The starting design was a 114-residue nanobody, modelled with all three CDRs against a bacterial glycosyltransferase 2-like domain-containing protein.

Target: MKDKISIITANYNGLKYLEPLFNSLKNQTYQNFEIIFVDNNSSDGSVQFVEKKYPEIKVVQNKTNLGFAGGNNSALPYCDGEYVALINNDMVADPRWLEEMHNALIREKAAVVGAKILFYKPFVFLRFETNIFNP

Starting nanobody: QVQLVESGGGLVQVGGSLRLSCVVSGSLSDNSWMGWYRQAPGKRREMVADISFKGKTNYAGSVKGRFTISRDNAKKTSYLQMNNVKPEDTGVYYCRLVDGAIYWGQGTQVTVSS

Modelled complex:
């Protein structure tokens, strides 16, 4: 069984970017993933669109705009995957994006690979230890 | 402060049924997920089931078809109905809430005896 990857994308008034992004994520060669969509208090119908068209996506609605880092961090408690992958909402992922990131982590036996070695911008790939979400 | 209080654990015979409850103090948001995890001695804590605010459910394969998770948003309570229990279901069952952060209950022991 392949490891599960949690994909996080944060959004603020980026409705026009969402369908291309999510379609590219559905086309990944690596299939064992979930998507967490973090909305930083958009007013453009982004949340309604995702809930209607992509009911499988976990939606986290923040009450204020927490910025890039704050938005992504607010999603971490909702991630069930062994690994977390970040992608900006205005990107389109190559079909092999997750597979290559996962292979690189396994090959390098690293906790963080994409941010430093293979997936600089806009991707960050983190390996979660069992207790990273426990205070 | 958010607190989780489990109840309903105890001794149950193989093939029997048991219902666990978890009550949350404080508010629950539309972002919340309520769930149950379990831990047998010497093993890692594993997911059993969870349920979103809108009622989407997930189950571990080992309990699918035997256990049912539900929630009552007005009572801020999740329920785990455990049917046809097996010896491997023995362990400490922890309530989990994810609502901006992760919160855990204290755990309740379930022991399946023959």
């Amino acid at each position: 069984m392949k490891d599960k990857i949690s994909i996080i994308t944060a959004n603020y008034n980026g409705l026009k970017y969402l369908e291309p992004l999510f379609n590219s994520l559905k086309n990944q060669t690596y299939q064992n993933f979930e998507i967490i969509f973090v909305d930083n208090n958009s007013s453009d119908g982004s949340v309604q669109f995702v809930e209607k068209k992509y009911p499988e996506i976990k939606v986290v609605q923040n009450k204020t705009n927490l910025g890039f880092a704050g938005g992504n961090n607010s999603a971490l408690p909702y991630c069930d995957g062994e690994y977390v992958a970040l992608i900006n909402n205005d990107m389109v992922a190559d079909p092999r994006w997750l597979e290559e990131m996962h292979n690189a982590l396994i090959r390098e036996k690293a906790a963080v690979v994409g941010a430093k070695i293979l997936f600089y911008k806009p991707f960050v790939f983190l390996r979660f230890e069992t207790n990273i979400f426990n205070p | 402060q958010v607190q989780l209080v489990e109840s309903g654990g105890g001794l149950v015979q193989v093939g029997g049924s048991l219902r666990l409850s978890c009550v949350v103090s404080g508010s629950l948001s539309d972002n919340s997920w309520m769930g149950w995890y379990r831990q047998a001695p010497g093993k890692r804590r594993e997911m059993v089931a969870d349920i979103s605010f809108k009622g989407k459910t997930n189950y571990a394969g080992s309990v699918k078809g035997r256990f049912t998770i539900s929630r009552d948003n007005a009572k801020k309570t999740s329920y785990l109905q455990m049917n046809n229990v097996k010896p491997e279901d023995t362990g400490v069952y922890y309530c989990r809430l994810v609502d901006g952060a992760i919160y855990w209950g204290q755990g309740t022991q379930v022991t399946v005896s023959s």

Numbering is sequential along each chain, with no antibody scheme. All structures and binding outcomes here came from computation, not experiment.

In CDR1, N31 and W33 lay against the target's K58–Q61 strand and helical Y78. In CDR2, K54 paired with target E51, and K56 reached target P55. CDR3 covered target P77 and Y78, with R96 salt-bridged to target D80.

## Step 1: W33Y + K56H + G100W + A101T

W33 packed on target K58 and Y78, while K56 touched target P55 and hydrogen-bonded to its backbone. G100's backbone bonded to target Y78, and A101 grazed target P77.

The predicted interaction benefited, and this variant became the parent. The pose shifted. Y33 kept the packing and added a hydrogen bond to the target's V59 backbone, and W100 reached target V60 and N62. H56 kept only the packing, and T101 had no steady contact. Elsewhere, D50 gained a salt bridge to target K58, and K54 packed on target E51. No single mutation could be credited.

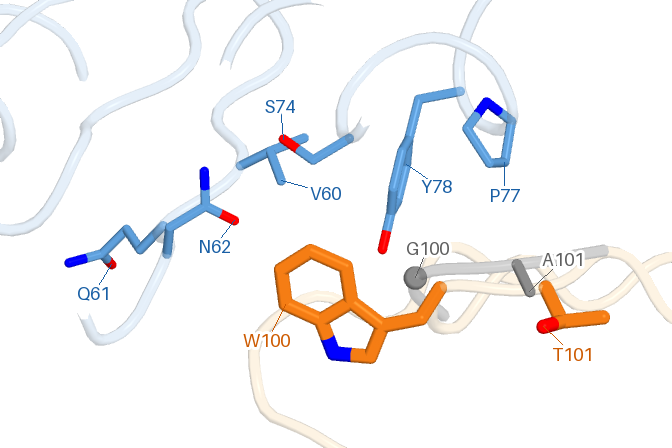
G100W and A101T near target V60, N62, P77 and Y78, with old side chains gray, new ones orange and target residues blue. The close-ups each come from a single predicted structure, whose polar contacts are dashed; the discussion ignores those that don't recur across predictions.

## Step 2: I102A

In CDR3, I102 packed on target P77. Predicted binding moved upward, and the mutation was kept.

A102 hardly reached the proline, but framework R44 gained a salt bridge to target D3, and binder N58 gained packing and a hydrogen bond to the backbone of target E56. The smaller side chain may have let the nanobody settle better.

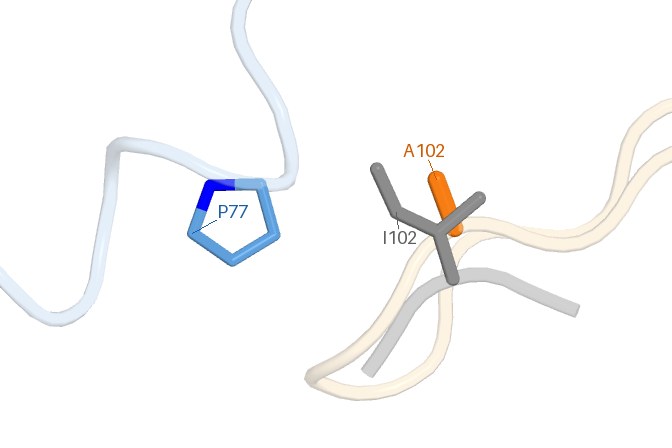
I102A beside target P77.

## Step 3: H56R + R96N + D99I + T101S

H56 now rested on target E51, and R96 paired with target D80. D99 and T101 only brushed target Y78 and P77, respectively.

The variant was expected to bind far less avidly than the parent, and no reliable pose emerged. Losing the charge opposite D80 was a plausible cause, though it was not isolated.

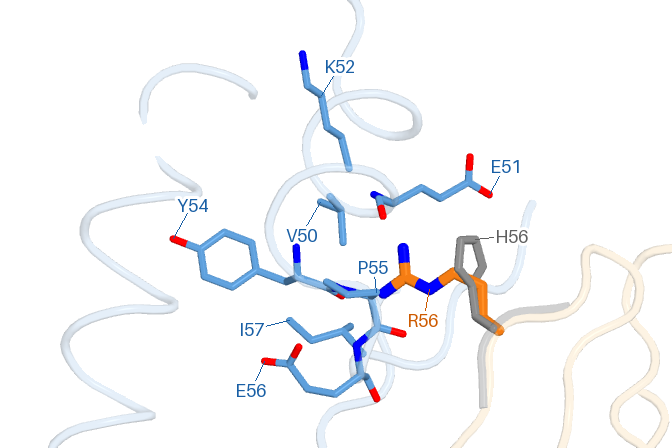
H56R overlaid on the parent's pose, near target E51, P55 and E56.

## Step 4: V98W

V98, in CDR3, sat on target P77 and Y78. The tryptophan variant was predicted to grip much less firmly.

It could not be placed with confidence. A large, rigid indole probably did not fit where valine had.

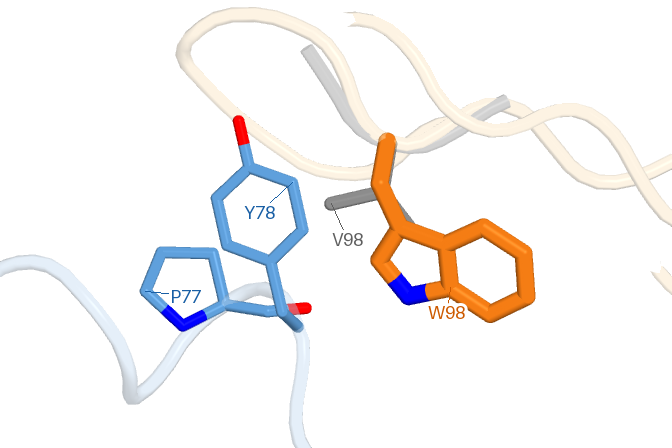
V98W laid onto the parent's pose, beside target P77 and Y78.

## Step 5: D50Y

D50, in CDR2, formed a salt bridge with target K58. With tyrosine, the design ranked far below the parent in predicted binding.

Its pose was uncertain. The mutation removed the lysine's charge partner and added bulk, and either could have hurt.

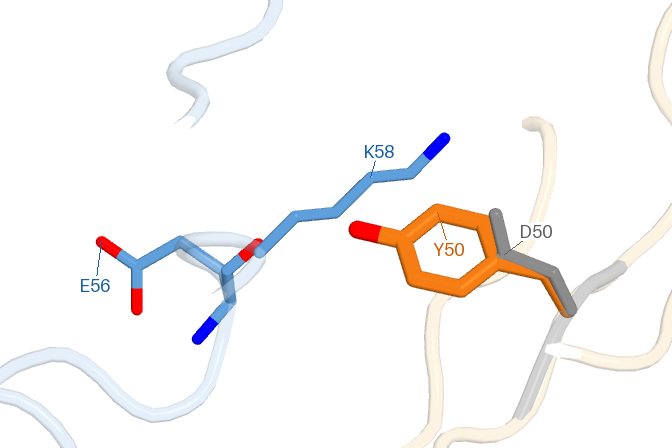
D50Y superimposed on the parent's pose, near target E56 and K58.

## Step 6: V98M

This replaced the valine contacting target P77 and Y78. The modelled complex formed about as readily, and the parent stayed.

M98 packed on Y78 alone. A flexible, unbranched chain could apparently adapt to the site without improving it.

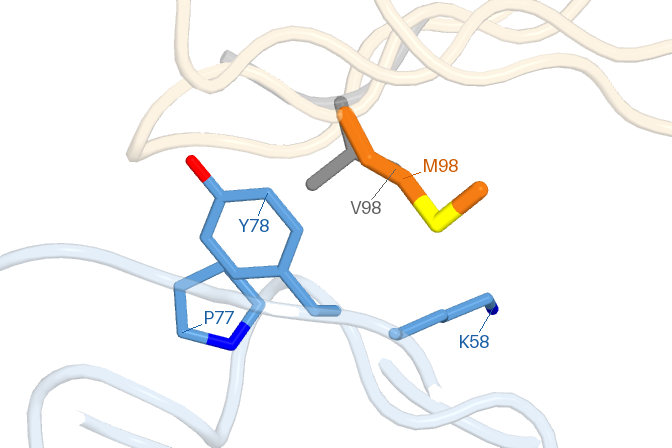
V98M among target K58, P77 and Y78.

## Step 7: K54Y + N58K + D99R + T101W

Binder K54 was salt-bridged to target E51, and binder N58 held target E56. D99 and T101 lay at the fringes of target Y78 and P77.

The predicted interaction suffered badly, leaving no credible pose. Both CDR2 residues had made specific polar contacts, making them reasonable suspects, but the CDR3 mutations could also have contributed.

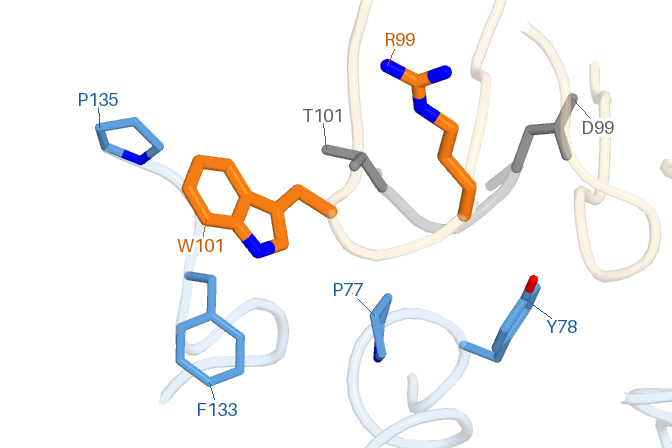
T101W and D99R with target P77, Y78, F133 and P135.

## Step 8: V98I

V98 rested against target P77 and Y78. With isoleucine, predicted binding went down.

I98 kept both contacts, yet binder N58 lost its hold on target E56. Extra bulk on a branched side chain, less adaptable than methionine, may have nudged the nanobody out of position.

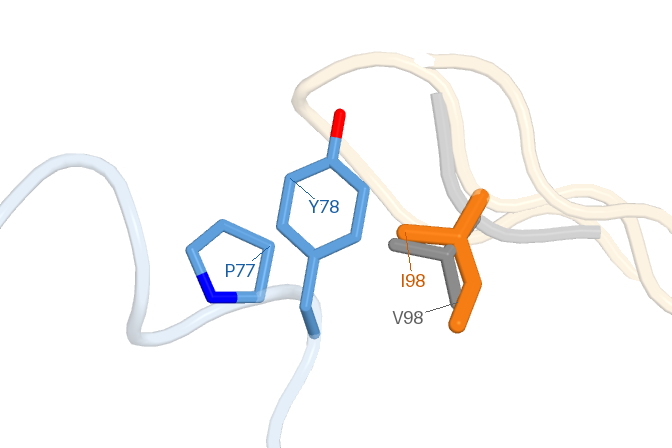
V98I next to target P77 and Y78.

## Step 9: N58Q

Binder N58 packed on target E56 and hydrogen-bonded to its backbone. The glutamine variant was predicted to bind far less avidly.

No dependable pose was found. Glutamine offers the same amide one carbon farther out, so reach probably mattered.

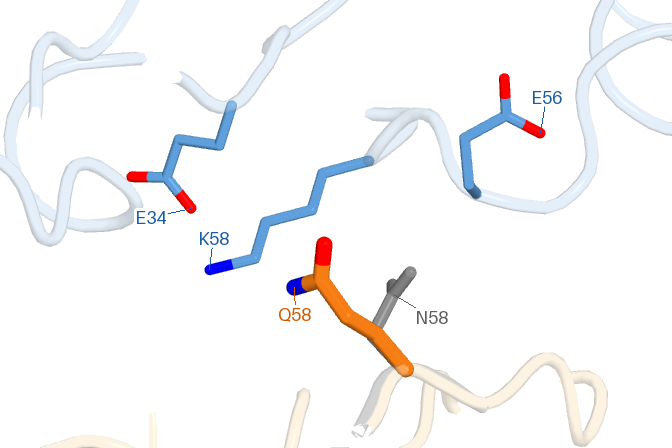
N58Q overlaid on the parent's pose, with target E34, E56 and K58.

## Step 10: D50P

D50 was the charge partner of target K58. Proline gave a much weaker predicted grip.

The model could not settle on a placement. Proline may have distorted the backbone, but it shared the loss of negative charge with tyrosine, suggesting that the salt bridge mattered.

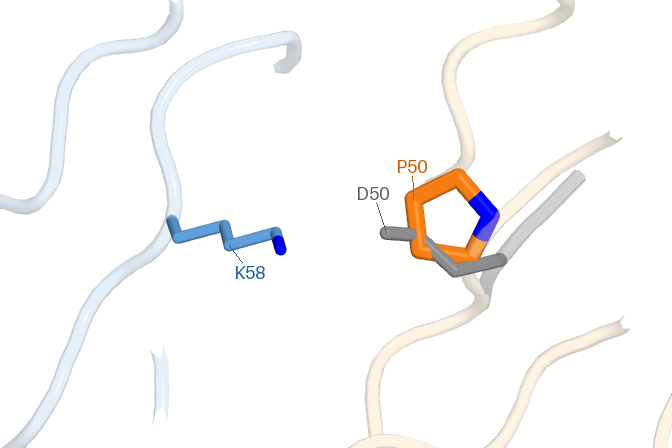
D50P on the parent's pose, opposite target K58.

## Step 11: N31S + Y33H + V98I + T101A

N31 touched target V60 and hydrogen-bonded to target Q61 and Y78. Y33 packed on target K58 and Y78 and bonded to the V59 backbone. V98 contacted target P77 and Y78, and T101 skimmed P77.

The variant ranked far below the parent as a predicted binder, with no trustworthy pose. V98I alone had cost less, so shortening the CDR1 side chains plausibly added to the damage.

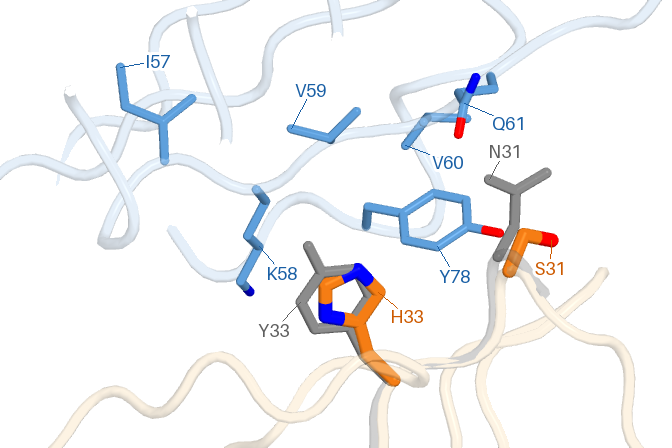
Y33H and N31S laid onto the parent's pose, along target I57–Q61 and Y78.

## Step 12: T101L

T101 made only glancing contact with target P77. With leucine, the complex was predicted to form less readily.

L101 was just as peripheral, so the contacts did not explain the decline.

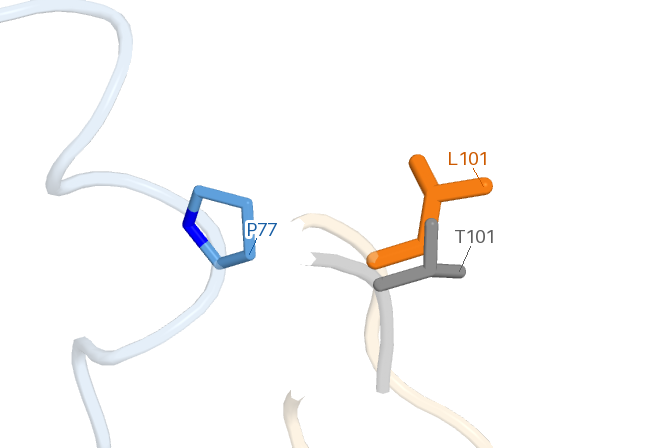
T101L near target P77.

## Step 13: F53Y + H56K + W100G + T101K

F53 had no steady contact, H56 packed on target E51, and T101 grazed target P77. W100 lay on target V60 and N62, its backbone bonded to target Y78.

The predicted interaction suffered, and the pose shifted. K56 packed on target P55, G100 kept only the backbone bond, and Y53 and K101 added little. Binder Y37, R44 and N58 lost interactions with target D80, D3 and E56, respectively, which may have explained the drop.

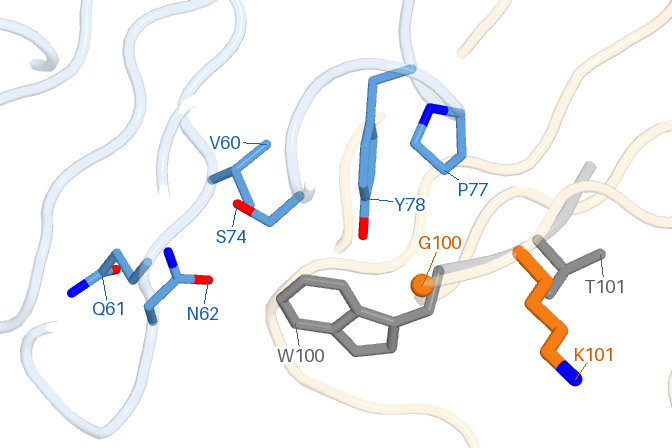
W100G and T101K near target V60, N62, P77 and Y78.

## Step 14: W100G

This mutation alone removed the ring lying on target V60 and N62. Predicted binding stayed about level, and the parent was retained.

G100 preserved the backbone hydrogen bond to target Y78. The ring therefore seemed dispensable, and its loss alone was unlikely to explain step 13.

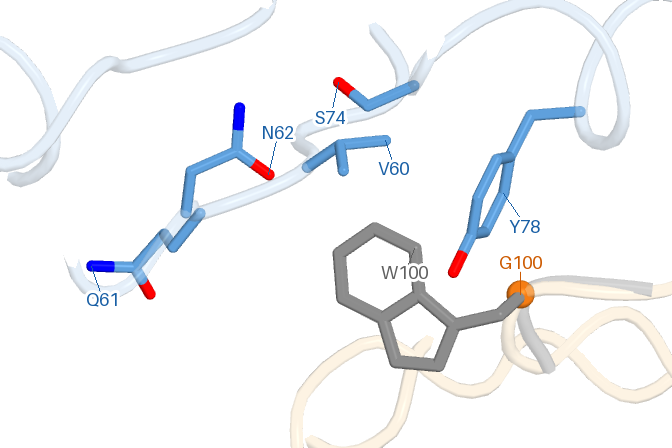
W100G with target V60, Q61, N62, S74 and Y78.

## Step 15: R96K

R96, at the base of CDR3, paired with target D80. The lysine variant was expected to bind more avidly and became the parent.

K96 kept the salt bridge. Its smaller charged group may have fitted better, although the contacts showed no clear reason.

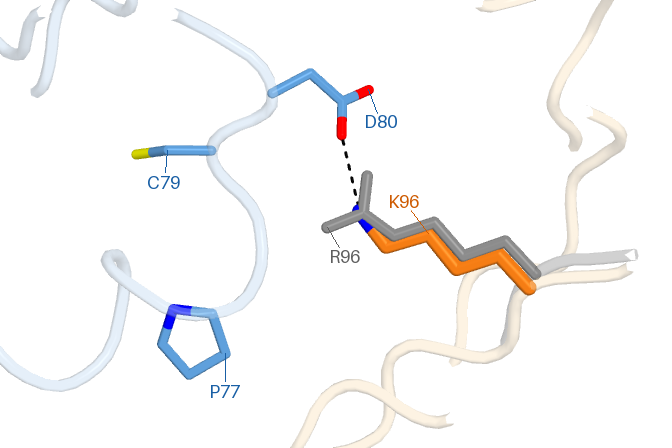
R96K beside target P77, C79 and D80.

## Step 16: N31R

N31 packed on target V60 and Q61, with hydrogen bonds to target Q61 and Y78. Arginine made the predicted grip much weaker.

R31 kept the Q61 contacts but lost V60 and Y78, and brought its positive charge close to target K63. Binder K54 also lost its packing on target E51. Repulsion and excess length were likely causes.

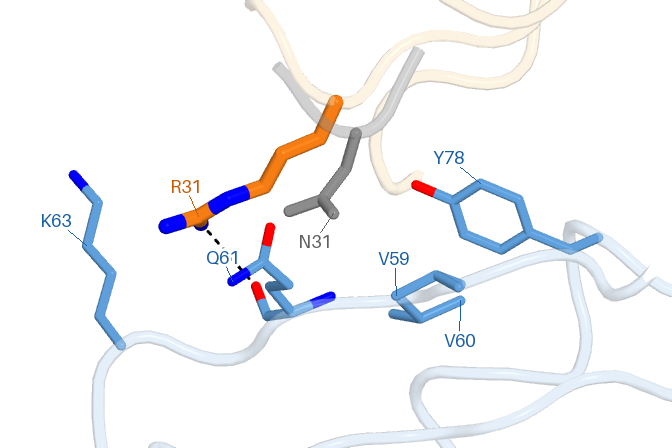
N31R near target V60, Q61, K63 and Y78.

## What this target wants

The best design came from step 15 and carried W33Y + R96K + K56H + G100W + A101T + I102A. Its predicted binding was far better than the starting design's, with moderate confidence in the interface.

Final nanobody: QVQLVESGGGLVQVGGSLRLSCVVSGSLSDNSYMGWYRQAPGKRREMVADISFKGHTNYAGSVKGRFTISRDNAKKTSYLQMNNVKPEDTGVYYCKLVDWTAYWGQGTQVTVSS

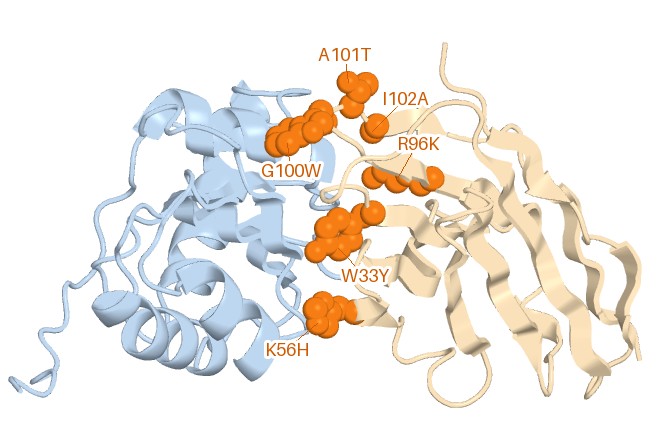
The final complex, with the target pale blue, the binder pale orange and side chains that differ from the start as orange spheres.

The predictions favored binder N31 and Y33 hydrogen-bonding to the target's V59–Q61 backbone, and a compact V98 on target P77 and Y78. Around these sat complementary charges: binder D50 with target K58, K96 with target D80, K54 with target E51 and R44 with target D3. Binder N58 needed its short amide at target E56, and position 102 did better with alanine than isoleucine. Position 100 kept its backbone bond with or without a large side chain.

The predictions argued against tryptophan or isoleucine at binder position 98, leucine at 101, lengthening N58, removing D50's charge, and placing a long, positive side chain near target K63.